Editing a nanobody against a bacterial DUF2017 domain-containing protein

The starting design was a 126-residue nanobody set against a mostly helical surface of a bacterial DUF2017 domain-containing protein. All structures and binding changes described here were computed, and none was measured at the bench.

Target sequence, possibly one domain of the protein: MIPFVRRADGVHLGMSSGERGVLTSLTEQLQQVLDGDLSSDPVAARMFPDAYRDDPDASAEFRRWTESDLVAQKTTNASTVHAWLTGARDGAFTSEDEQAWLRCLTDLRLTIADRLGIVDAATEAQSYGADTGVGLRDVYDWLGYVQEHLVETLTSAR

Starting nanobody: QVQLQESGGGLVAAGGSLRLSCAASGNLSGIVARGWYRQAPGKERELVASIFLSGTIKYADSVKGRFTISRDNAKNTVYLAMASLKPEDTAVYYCAAEGYEVDLTGAKLTIEDDYWGQGTQVTVSS

Co-folded model of the target and the binder:
């Protein structure tokens, strides 16, 4: 199934029931990660880059304040995507839906990349050693395809 | 909760072709791989071909170049096109659907229970 379909009234969610099921599980787990203790989760470095590295005190205070706002925004994005996947939303994407999908897909890929240890090509190649690595890598590659297709569909929609 | 139904089996002369179909119904949530296995008399069931969520395809060495797996996600159907059939391909062919449990908290993927069709007989005569 094509993940996103352009129609006369805009972009619609495509995806098969199996694909929606996988994404539903992933978005629910992302919400659990965001609701958990991020200070102890290495994914935080990927999700919340340090904008003030040249001023450690200002960067630390800014990061604490900004992370609270960003966690709330990431949680809202995941909730929006979840609503689309479960049928609570349908029809054409609004601009807000488009951004929620792009950002949520990015957050999912960053989380999976952290769990896979995908920091560079050599680490990525080493992740193929176990059954867990093969399946999780396949999901990571699939999310990349989904996001690329969304970007292509939105760009052609101007 | 997933039900799988094979069709397209039968008797065919060596060198011939067959196309197997596997329609899936029920709750397909979490199914990330579909495939074909076969079991010849007195042998263990073996992988023939599989197609993953990303579109990655794997074949057993014994069928590479002769068999082609494909899917139609809109119809929830997976196909196995079999060409240049040999008597050694005689077996019951089963379609399978595999669920993955992805655990982002632990970065562990556990293969859940597989779903299996009832099987379809393929007999290749000399």
């Amino acid at each position: 199934m094509i993940p996103f379909v352009r129609r006369a009234d805009g972009v619609h969610l495509g995806m098969s029931s199996g694909e929606r099921g996988v994404l539903t599980s992933l978005t629910e787990q992302l919400q659990q990660v965001l609701d958990g203790d991020l200070s102890s989760d290495p994914v935080a470095a990927r999700m919340f880059p340090d904008a003030y590295r040249d001023d450690p005190d200002a960067s630390a205070e800014f990061r604490r304040w900004t992370e609270s706002d960003l966690v709330a925004q990431k949680t809202t994005n995941a909730s929006t995507v979840h609503a689309w996947l479960t049928g609570a939303r349908d029809g054409a994407f609004t601009s807000e839906d488009e951004q929620a999908w792009l950002r949520c897909l990015t957050d999912l890929r960053l989380t999976i990349a952290d769990r896979l240890g995908i920091v560079d090509a050599a680490t990525e190649a080493q992740s193929y050693g176990a059954d867990t690595g093969v399946g999780l890598r396949d999901v990571y590659d699939w999310l990349g395809y989904v996001q690329e297709h969304l970007v292509e569909t939105l760009t052609s929609a101007r | 909760q997933v039900q799988l139904q094979e069709s397209g089996g039968g008797l065919v002369a060596a060198g011939g072709s067959l196309r197997l179909s596997c329609a899936a119904s029920g709750n397909l949530s979490g199914i990330v791989a579909r495939g074909w296995y076969r079991q010849a008399p007195g042998k263990e069931r073996e992988l023939v071909a599989s197609i993953f969520l990303s579109g990655t395809i794997k074949y057993a060495d014994s069928v590479k170049g002769r068999f082609t797996i494909s899917r139609d996600n809109a119809k929830n159907t997976v196909y196995l096109a079999m060409a240049s059939l040999k008597p050694e391909d005689t077996a019951v062919y089963y379609c399978a659907a595999e669920g993955y449990e992805v655990d982002l908290t632990g970065a562990k993927l556990t293969i859940e229970d597989d779903y299996w069709g009832q099987g379809t007989q393929v007999t290749v005569s000399s």

Numbering runs sequentially along each chain and follows no antibody scheme. Two of the nanobody's three binding loops, CDR2 and CDR3, made most of the contacts. In CDR2, F52 rested against target D138, while L53 and S54 hydrogen-bonded to that aspartate and leaned on target W142. L53 also reached target V22. In CDR3, V102 met target L26 and L136, and L104 lay among target L26, Q29, T111 and I112. Both made backbone hydrogen bonds to target Q29, and L104 made another to target R115. Framework residue N73 touched target M1.

Each step edited the best design so far, called the template. Edited positions always belong to the nanobody.

Step 1. L104Q replaced the CDR3 leucine that lay against target L26, Q29, T111 and I112. The predicted result was a large loss of binding relative to the template. The variant could not be placed reliably on the target. Glutamine is close to leucine in size but polar, so it probably suited this largely nonpolar patch poorly.

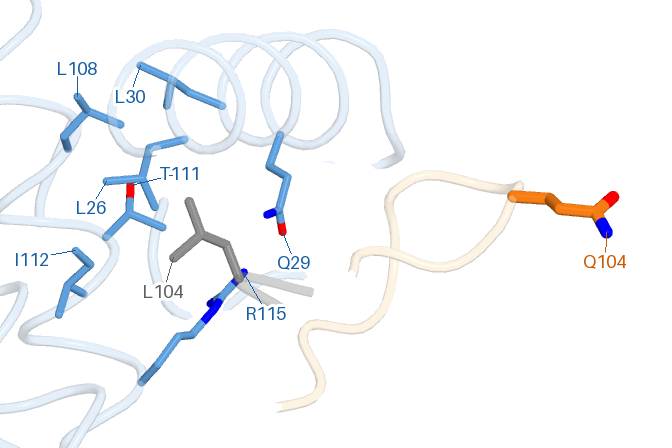
L104Q laid onto the template's pose, with the old side chain gray, the new one orange, and target residues including L26, T111 and I112 blue. In every panel, a dashed line is a polar contact in that particular model; the text counts only contacts that most of the models share.

Step 2. V32L lengthened a CDR1 side chain that only grazed target V22. Predicted binding improved, and the variant became the template. L32 settled against target V22 and V139, and binder S29 gained contact with target G21, although L104 lost target L26. The extra carbon probably closed a gap between nonpolar surfaces.

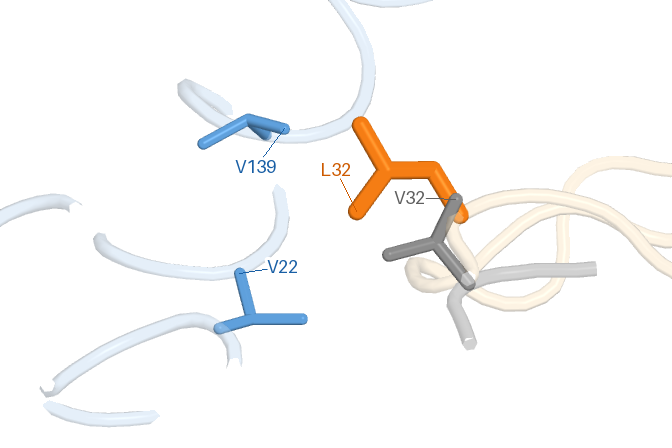
V32L beside target V22 and V139.

Step 3. L32I, A33E and K58E changed the leucine on target V22 and V139 and two residues with no consistent contact. The variant was expected to associate about as readily as the template, which was kept. I32 touched target G135 and V139, and neither glutamate found a lasting partner. Isoleucine may simply have traded one nonpolar contact for another.

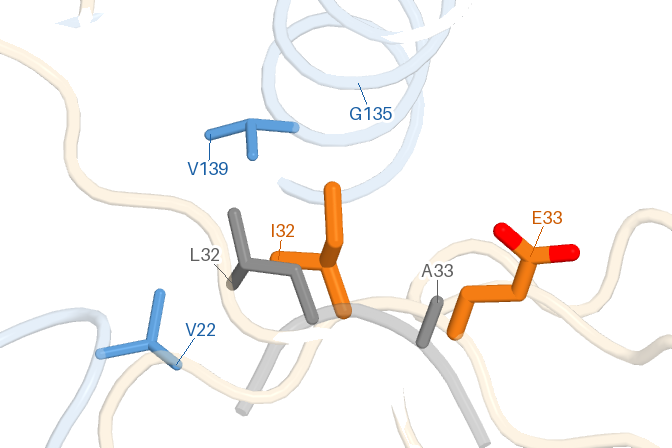
L32I and A33E with target V22, G135 and V139.

Step 4. S29M, F52I and L109R involved all three loops. Binder S29 had touched target G21, F52 target V134 and D138, and L109 target G135 and L136. Modelled binding showed a loss, and the edits were dropped. The nanobody shifted: M29 stayed on target G21, I52 only brushed D138, and R109 moved to target Q29. The hydrogen bonds from L53 and S54 to target D138 disappeared. A loosened CDR2 may explain the loss, but no single edit can be blamed.

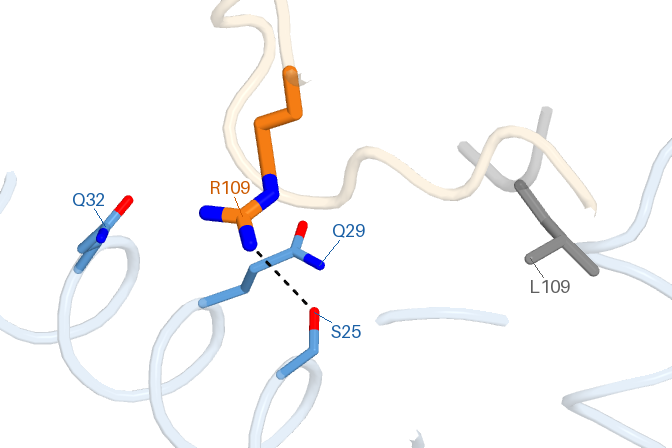
L109R with target S25, Q29 and Q32, the old binder laid onto the new pose.

Step 5. F52Y added a hydroxyl to the ring on target V134 and D138, and T105P replaced a CDR3 threonine that skimmed target Q32, V33 and R115. Predicted binding stayed about the same, so the template stood. Y52 kept the D138 contact, P105 rested on target Q29, Q32 and V33, and L104 gained target I112. Closer packing in CDR3 thus brought no clear net benefit in this pairing.

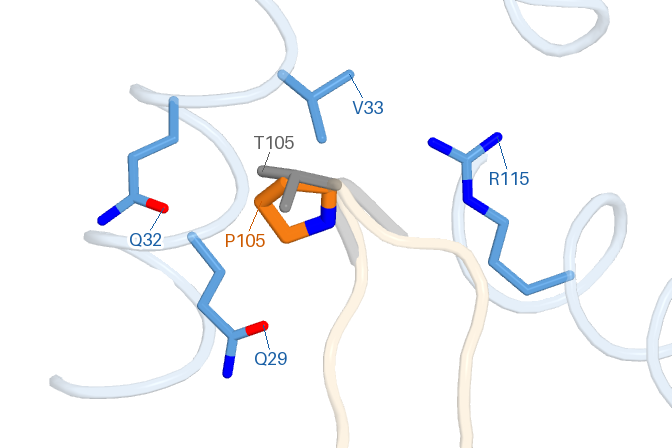
T105P with target Q29, Q32, V33 and R115.

Step 6. K58R and Y100N changed residues without a regular target partner, while T105F replaced the threonine lightly touching target Q32, V33 and R115. The variant was predicted to associate far less readily and was set aside. No dependable binding position emerged. Phenylalanine may have been too bulky where threonine and proline fitted, or Y100 may have supported the shape of CDR3.

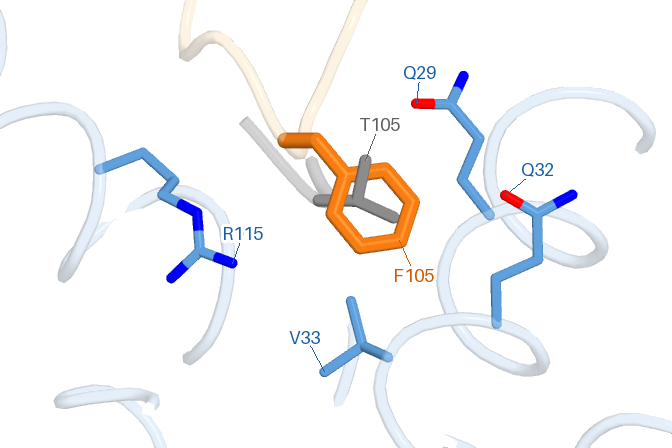
T105F with target Q29, Q32, V33 and R115.

Step 7. A33E, T105P and A107G came together. Binder A33 had no stable contact, T105 skimmed target Q32, V33 and R115, and A107 lay on target R115 and I118. The computed result was a gain in binding, making this the template. P105 met target Q29 and V33 and formed a backbone hydrogen bond to R115, while L104 lost its own bond there and gained target L30 and I112. G107 made only glancing contact, and E33 none that lasted. A33E and T105P had each appeared in neutral variants, so glycine's flexibility may have helped the loop settle, though it was never tested alone.

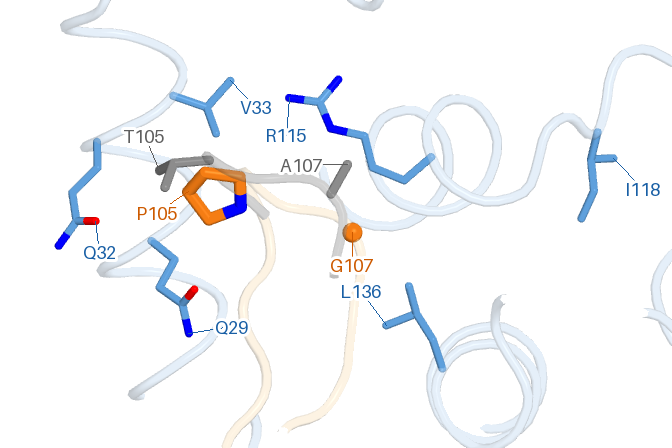
T105P and A107G with target Q29, V33, R115 and I118.

Step 8. S54H, D103E and L104R altered the serine bonded to target D138, an aspartate grazing target Q29, and the leucine against target Q29, L30, T111 and I112. Predicted binding deteriorated sharply, and the template was retained. The variant had no trustworthy placement. A charge in the leucine's nonpolar site was a likely cause, and histidine may also have crowded CDR2.

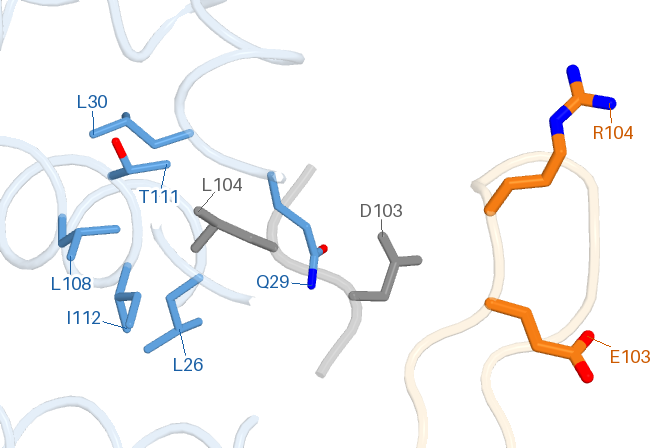
L104R and D103E laid onto the template's pose, with target Q29, L30, T111 and I112.

Step 9. S54T added a methyl group to the CDR2 serine, which bonded to target D138 through both backbone and side chain and touched target D141 and W142. The variant was expected to bind far less readily and was discarded. T54 kept only the W142 contact, and L53 also lost its backbone bond to D138. Threonine still has a hydroxyl, so its branching probably spoiled the close approach that hydrogen bonding needed.

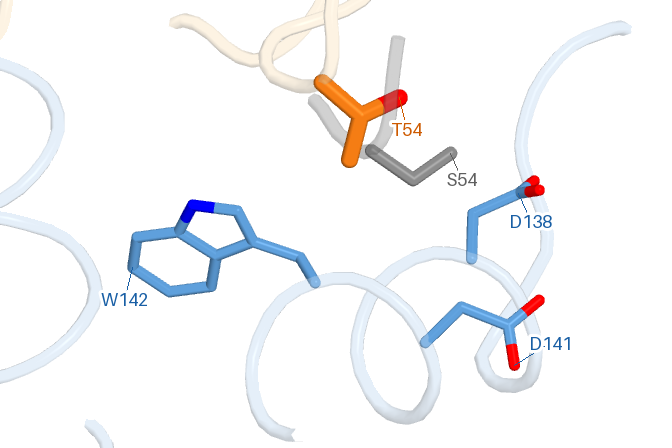
S54T with target D138, D141 and W142.

Step 10. F52R replaced the ring on target D138, and L109V shortened the CDR3 leucine on target G135 and L136. The prediction was a gain in binding, and both edits entered the template. R52 formed salt bridges with target D131 and D138, hydrogen-bonded to the backbone of G133 and touched V134. V109 kept the leucine's partners, while L53 and S54 lost their backbone bonds to D138. A positive charge between two aspartates is a plausible reason for the gain, although the edits were not separated.

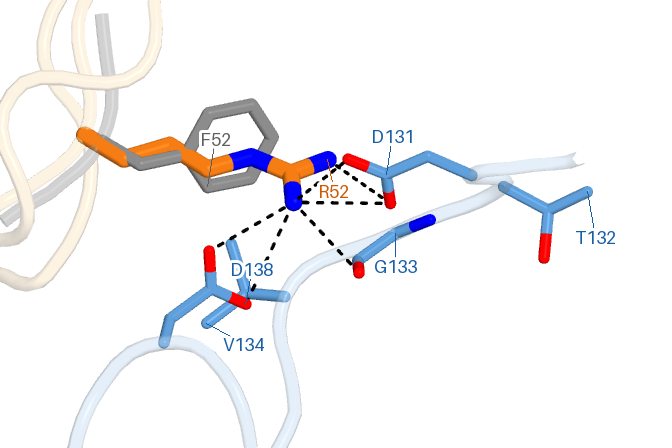
F52R with target D131, G133, V134 and D138.

Step 11. S29L and L104R replaced the CDR1 serine on target G21 and the leucine on target Q29, L30, T111 and I112. Modelled binding fell steeply, and neither edit was kept. The nanobody adopted a different pose, with its L29 on target T106 and R104 lacking a steady partner. As in step 8, arginine probably could not occupy the leucine's site.

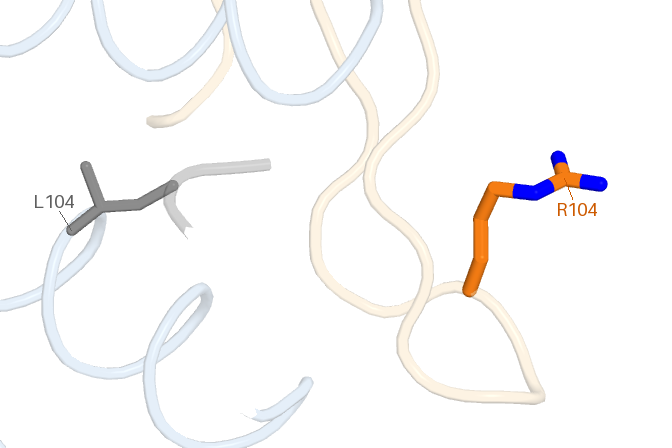
L104R with the old binder laid onto the new pose and no target residue near enough to draw.

Step 12. V102M enlarged a CDR3 valine whose contact in this template was a backbone hydrogen bond to target Q29. The variant was predicted to associate much less readily, leaving the template in place. M102 kept that bond and reached target L26, L136 and V139, and the CDR2 backbone bonds to D138 returned. However, binder L32 and E33 lost target V134, and R52 lost its bond to G133. These mixed changes do not explain so large a drop.

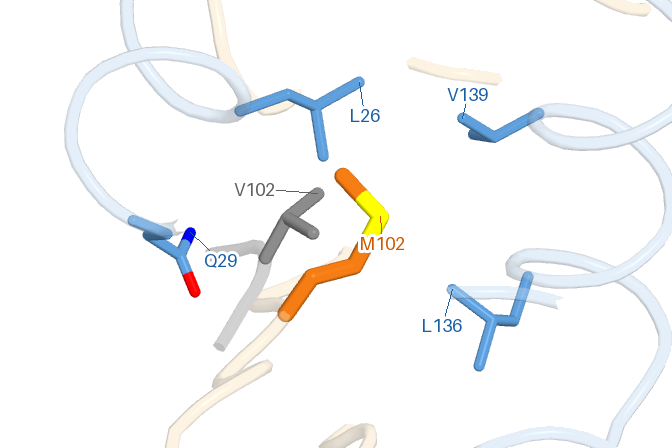
V102M with target L26, Q29, L136 and V139.

Step 13. Y100M, D103S and G107I all fell in CDR3. Y100 had rested on target V134, D103 had brushed target Q29, and G107 had skimmed target R115 and L136. The computed outcome was a large loss of binding, and the edits were dropped. No reliable complex was found. Isoleucine may have overfilled a position that accepted alanine and glycine, though Y100 had now been replaced in two poor variants.

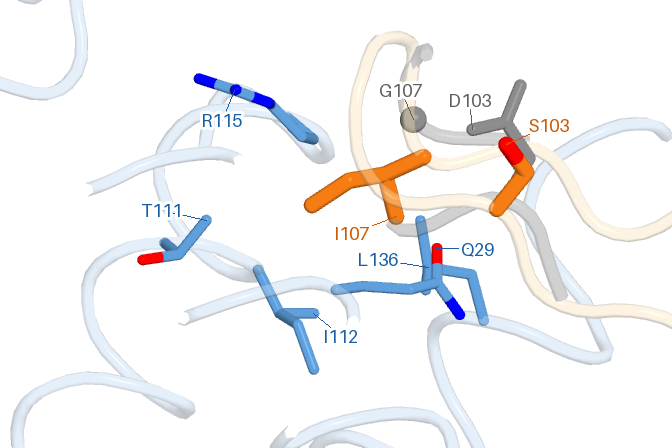
G107I and D103S with target Q29, R115 and L136.

Step 14. E33W and R52D replaced a CDR1 glutamate now touching target V134 and the arginine bridging target D131 and D138. Predicted binding deteriorated greatly, so the template stayed. Neither new residue held a target contact, and neighbouring CDR1 and CDR2 contacts rearranged. D52 was probably repelled by the two target aspartates, although tryptophan's bulk could have contributed.

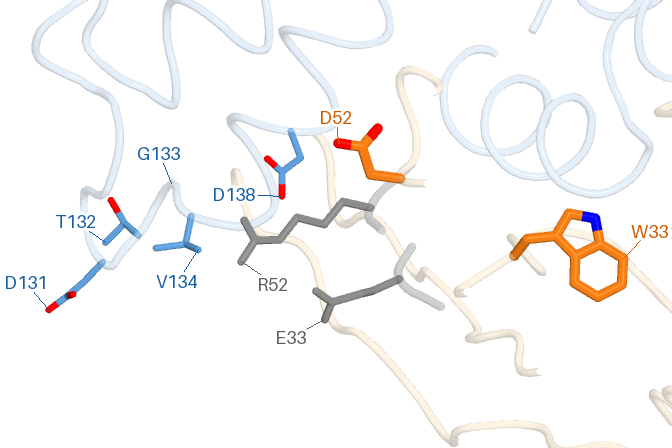
R52D and E33W with target D131, V134 and D138.

Step 15. G30R in CDR1, with E101K and I111L in CDR3, changed residues that had no persistent target contact. The variant was expected to associate more readily and became the template. The new residues also stayed clear of the target, and L104 lost target L30, so the contacts do not explain the gain. Added positive charge or altered loop shape may have played a part.

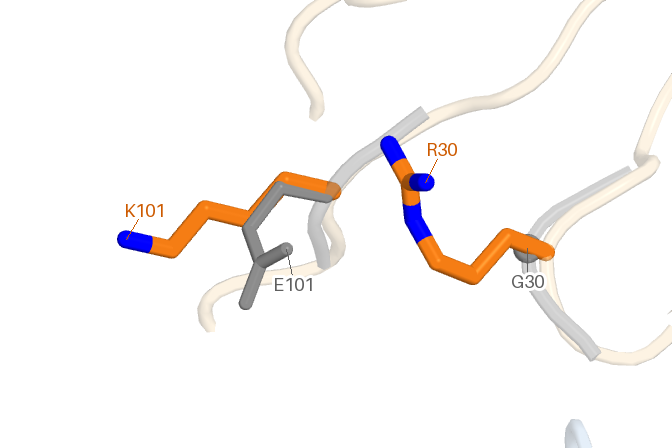
G30R and E101K, with no target residue near enough to draw.

Step 16. L104N put a small amide in place of the leucine on target Q29, T111 and I112. The predicted result was a large loss of binding, and the edit was rejected. The nanobody could not be positioned with confidence. Like glutamine in step 1, asparagine probably lacked the nonpolar surface this site needed.

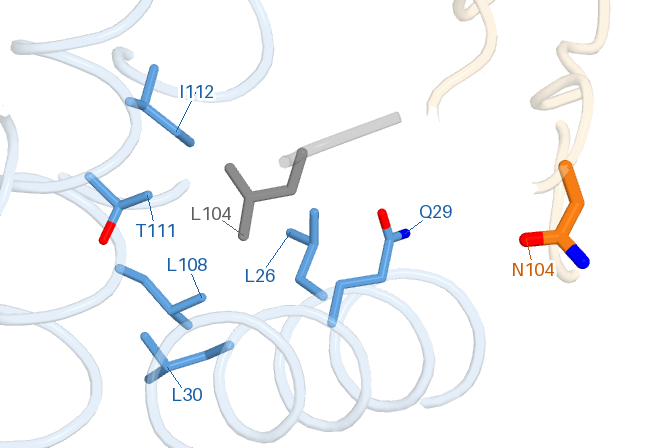
L104N laid onto the template's pose, with target L26, Q29, T111 and I112.

Step 17. S29W, E33W and L104N replaced the serine on target G21, the glutamate on target V134, and the leucine on target Q29, T111 and I112. Modelled binding dropped sharply, and the template was unchanged. Again no convincing placement emerged. L104N alone had been enough to cause such a loss, and the two tryptophans did not rescue it.

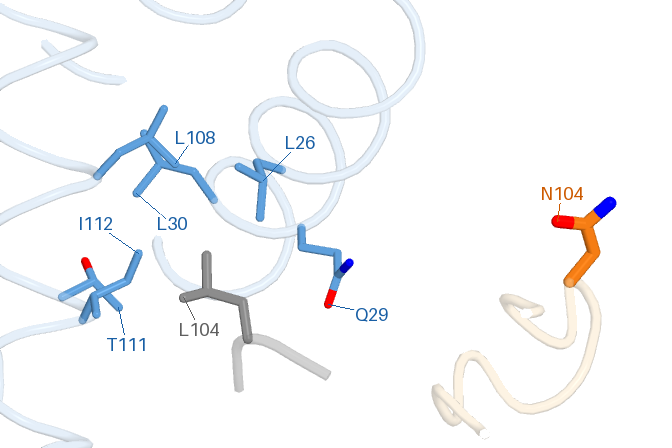
L104N from the three-edit variant laid onto the template's pose, with target Q29, T111 and I112.

The best design overall came from step 15 and was predicted to bind far better than the start. It carried G30R, V32L, A33E, F52R, E101K, T105P, A107G, L109V and I111L. Its interface was modelled with confidence and included a salt bridge from the unedited binder K58 to target D131.

Final nanobody: QVQLQESGGGLVAAGGSLRLSCAASGNLSRILERGWYRQAPGKERELVASIRLSGTIKYADSVKGRFTISRDNAKNTVYLAMASLKPEDTAVYYCAAEGYKVDLPGGKVTLEDDYWGQGTQVTVSS

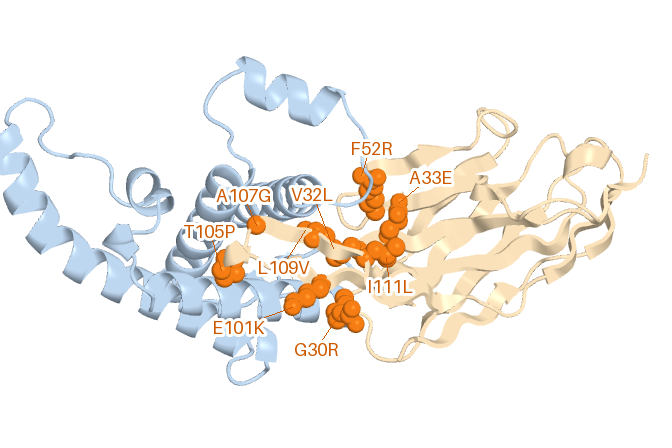
The whole final complex, with the target pale blue, the nanobody pale orange, and side chains that differ from the start as orange spheres.

Against this target, the predictions favored a nonpolar anchor in CDR3 and a polar one in CDR2. The clearest preference was for leucine at binder position 104, against target Q29, T111 and I112. Around it they favored valine at 102 and, as parts of combined edits, proline at 105 beside target V33, a small residue at 107, and an aliphatic one at 109 on target G135 and L136. In CDR2 they favored serine at 54 beside target D138 and, with less direct evidence, arginine at 52 between target D131 and D138. In CDR1 they favored leucine at 32, long enough to reach target V22.

The predictions argued against polar or charged side chains at binder position 104, added bulk at 54, methionine at 102 and probably negative charge at 52. Large residues at 105 or 107 and replacement of Y100 were also suspect, though tried only alongside other edits. Added contacts alone were an unreliable guide to predicted binding, so each side chain is best chosen for the space, polarity and charge of the patch it faces.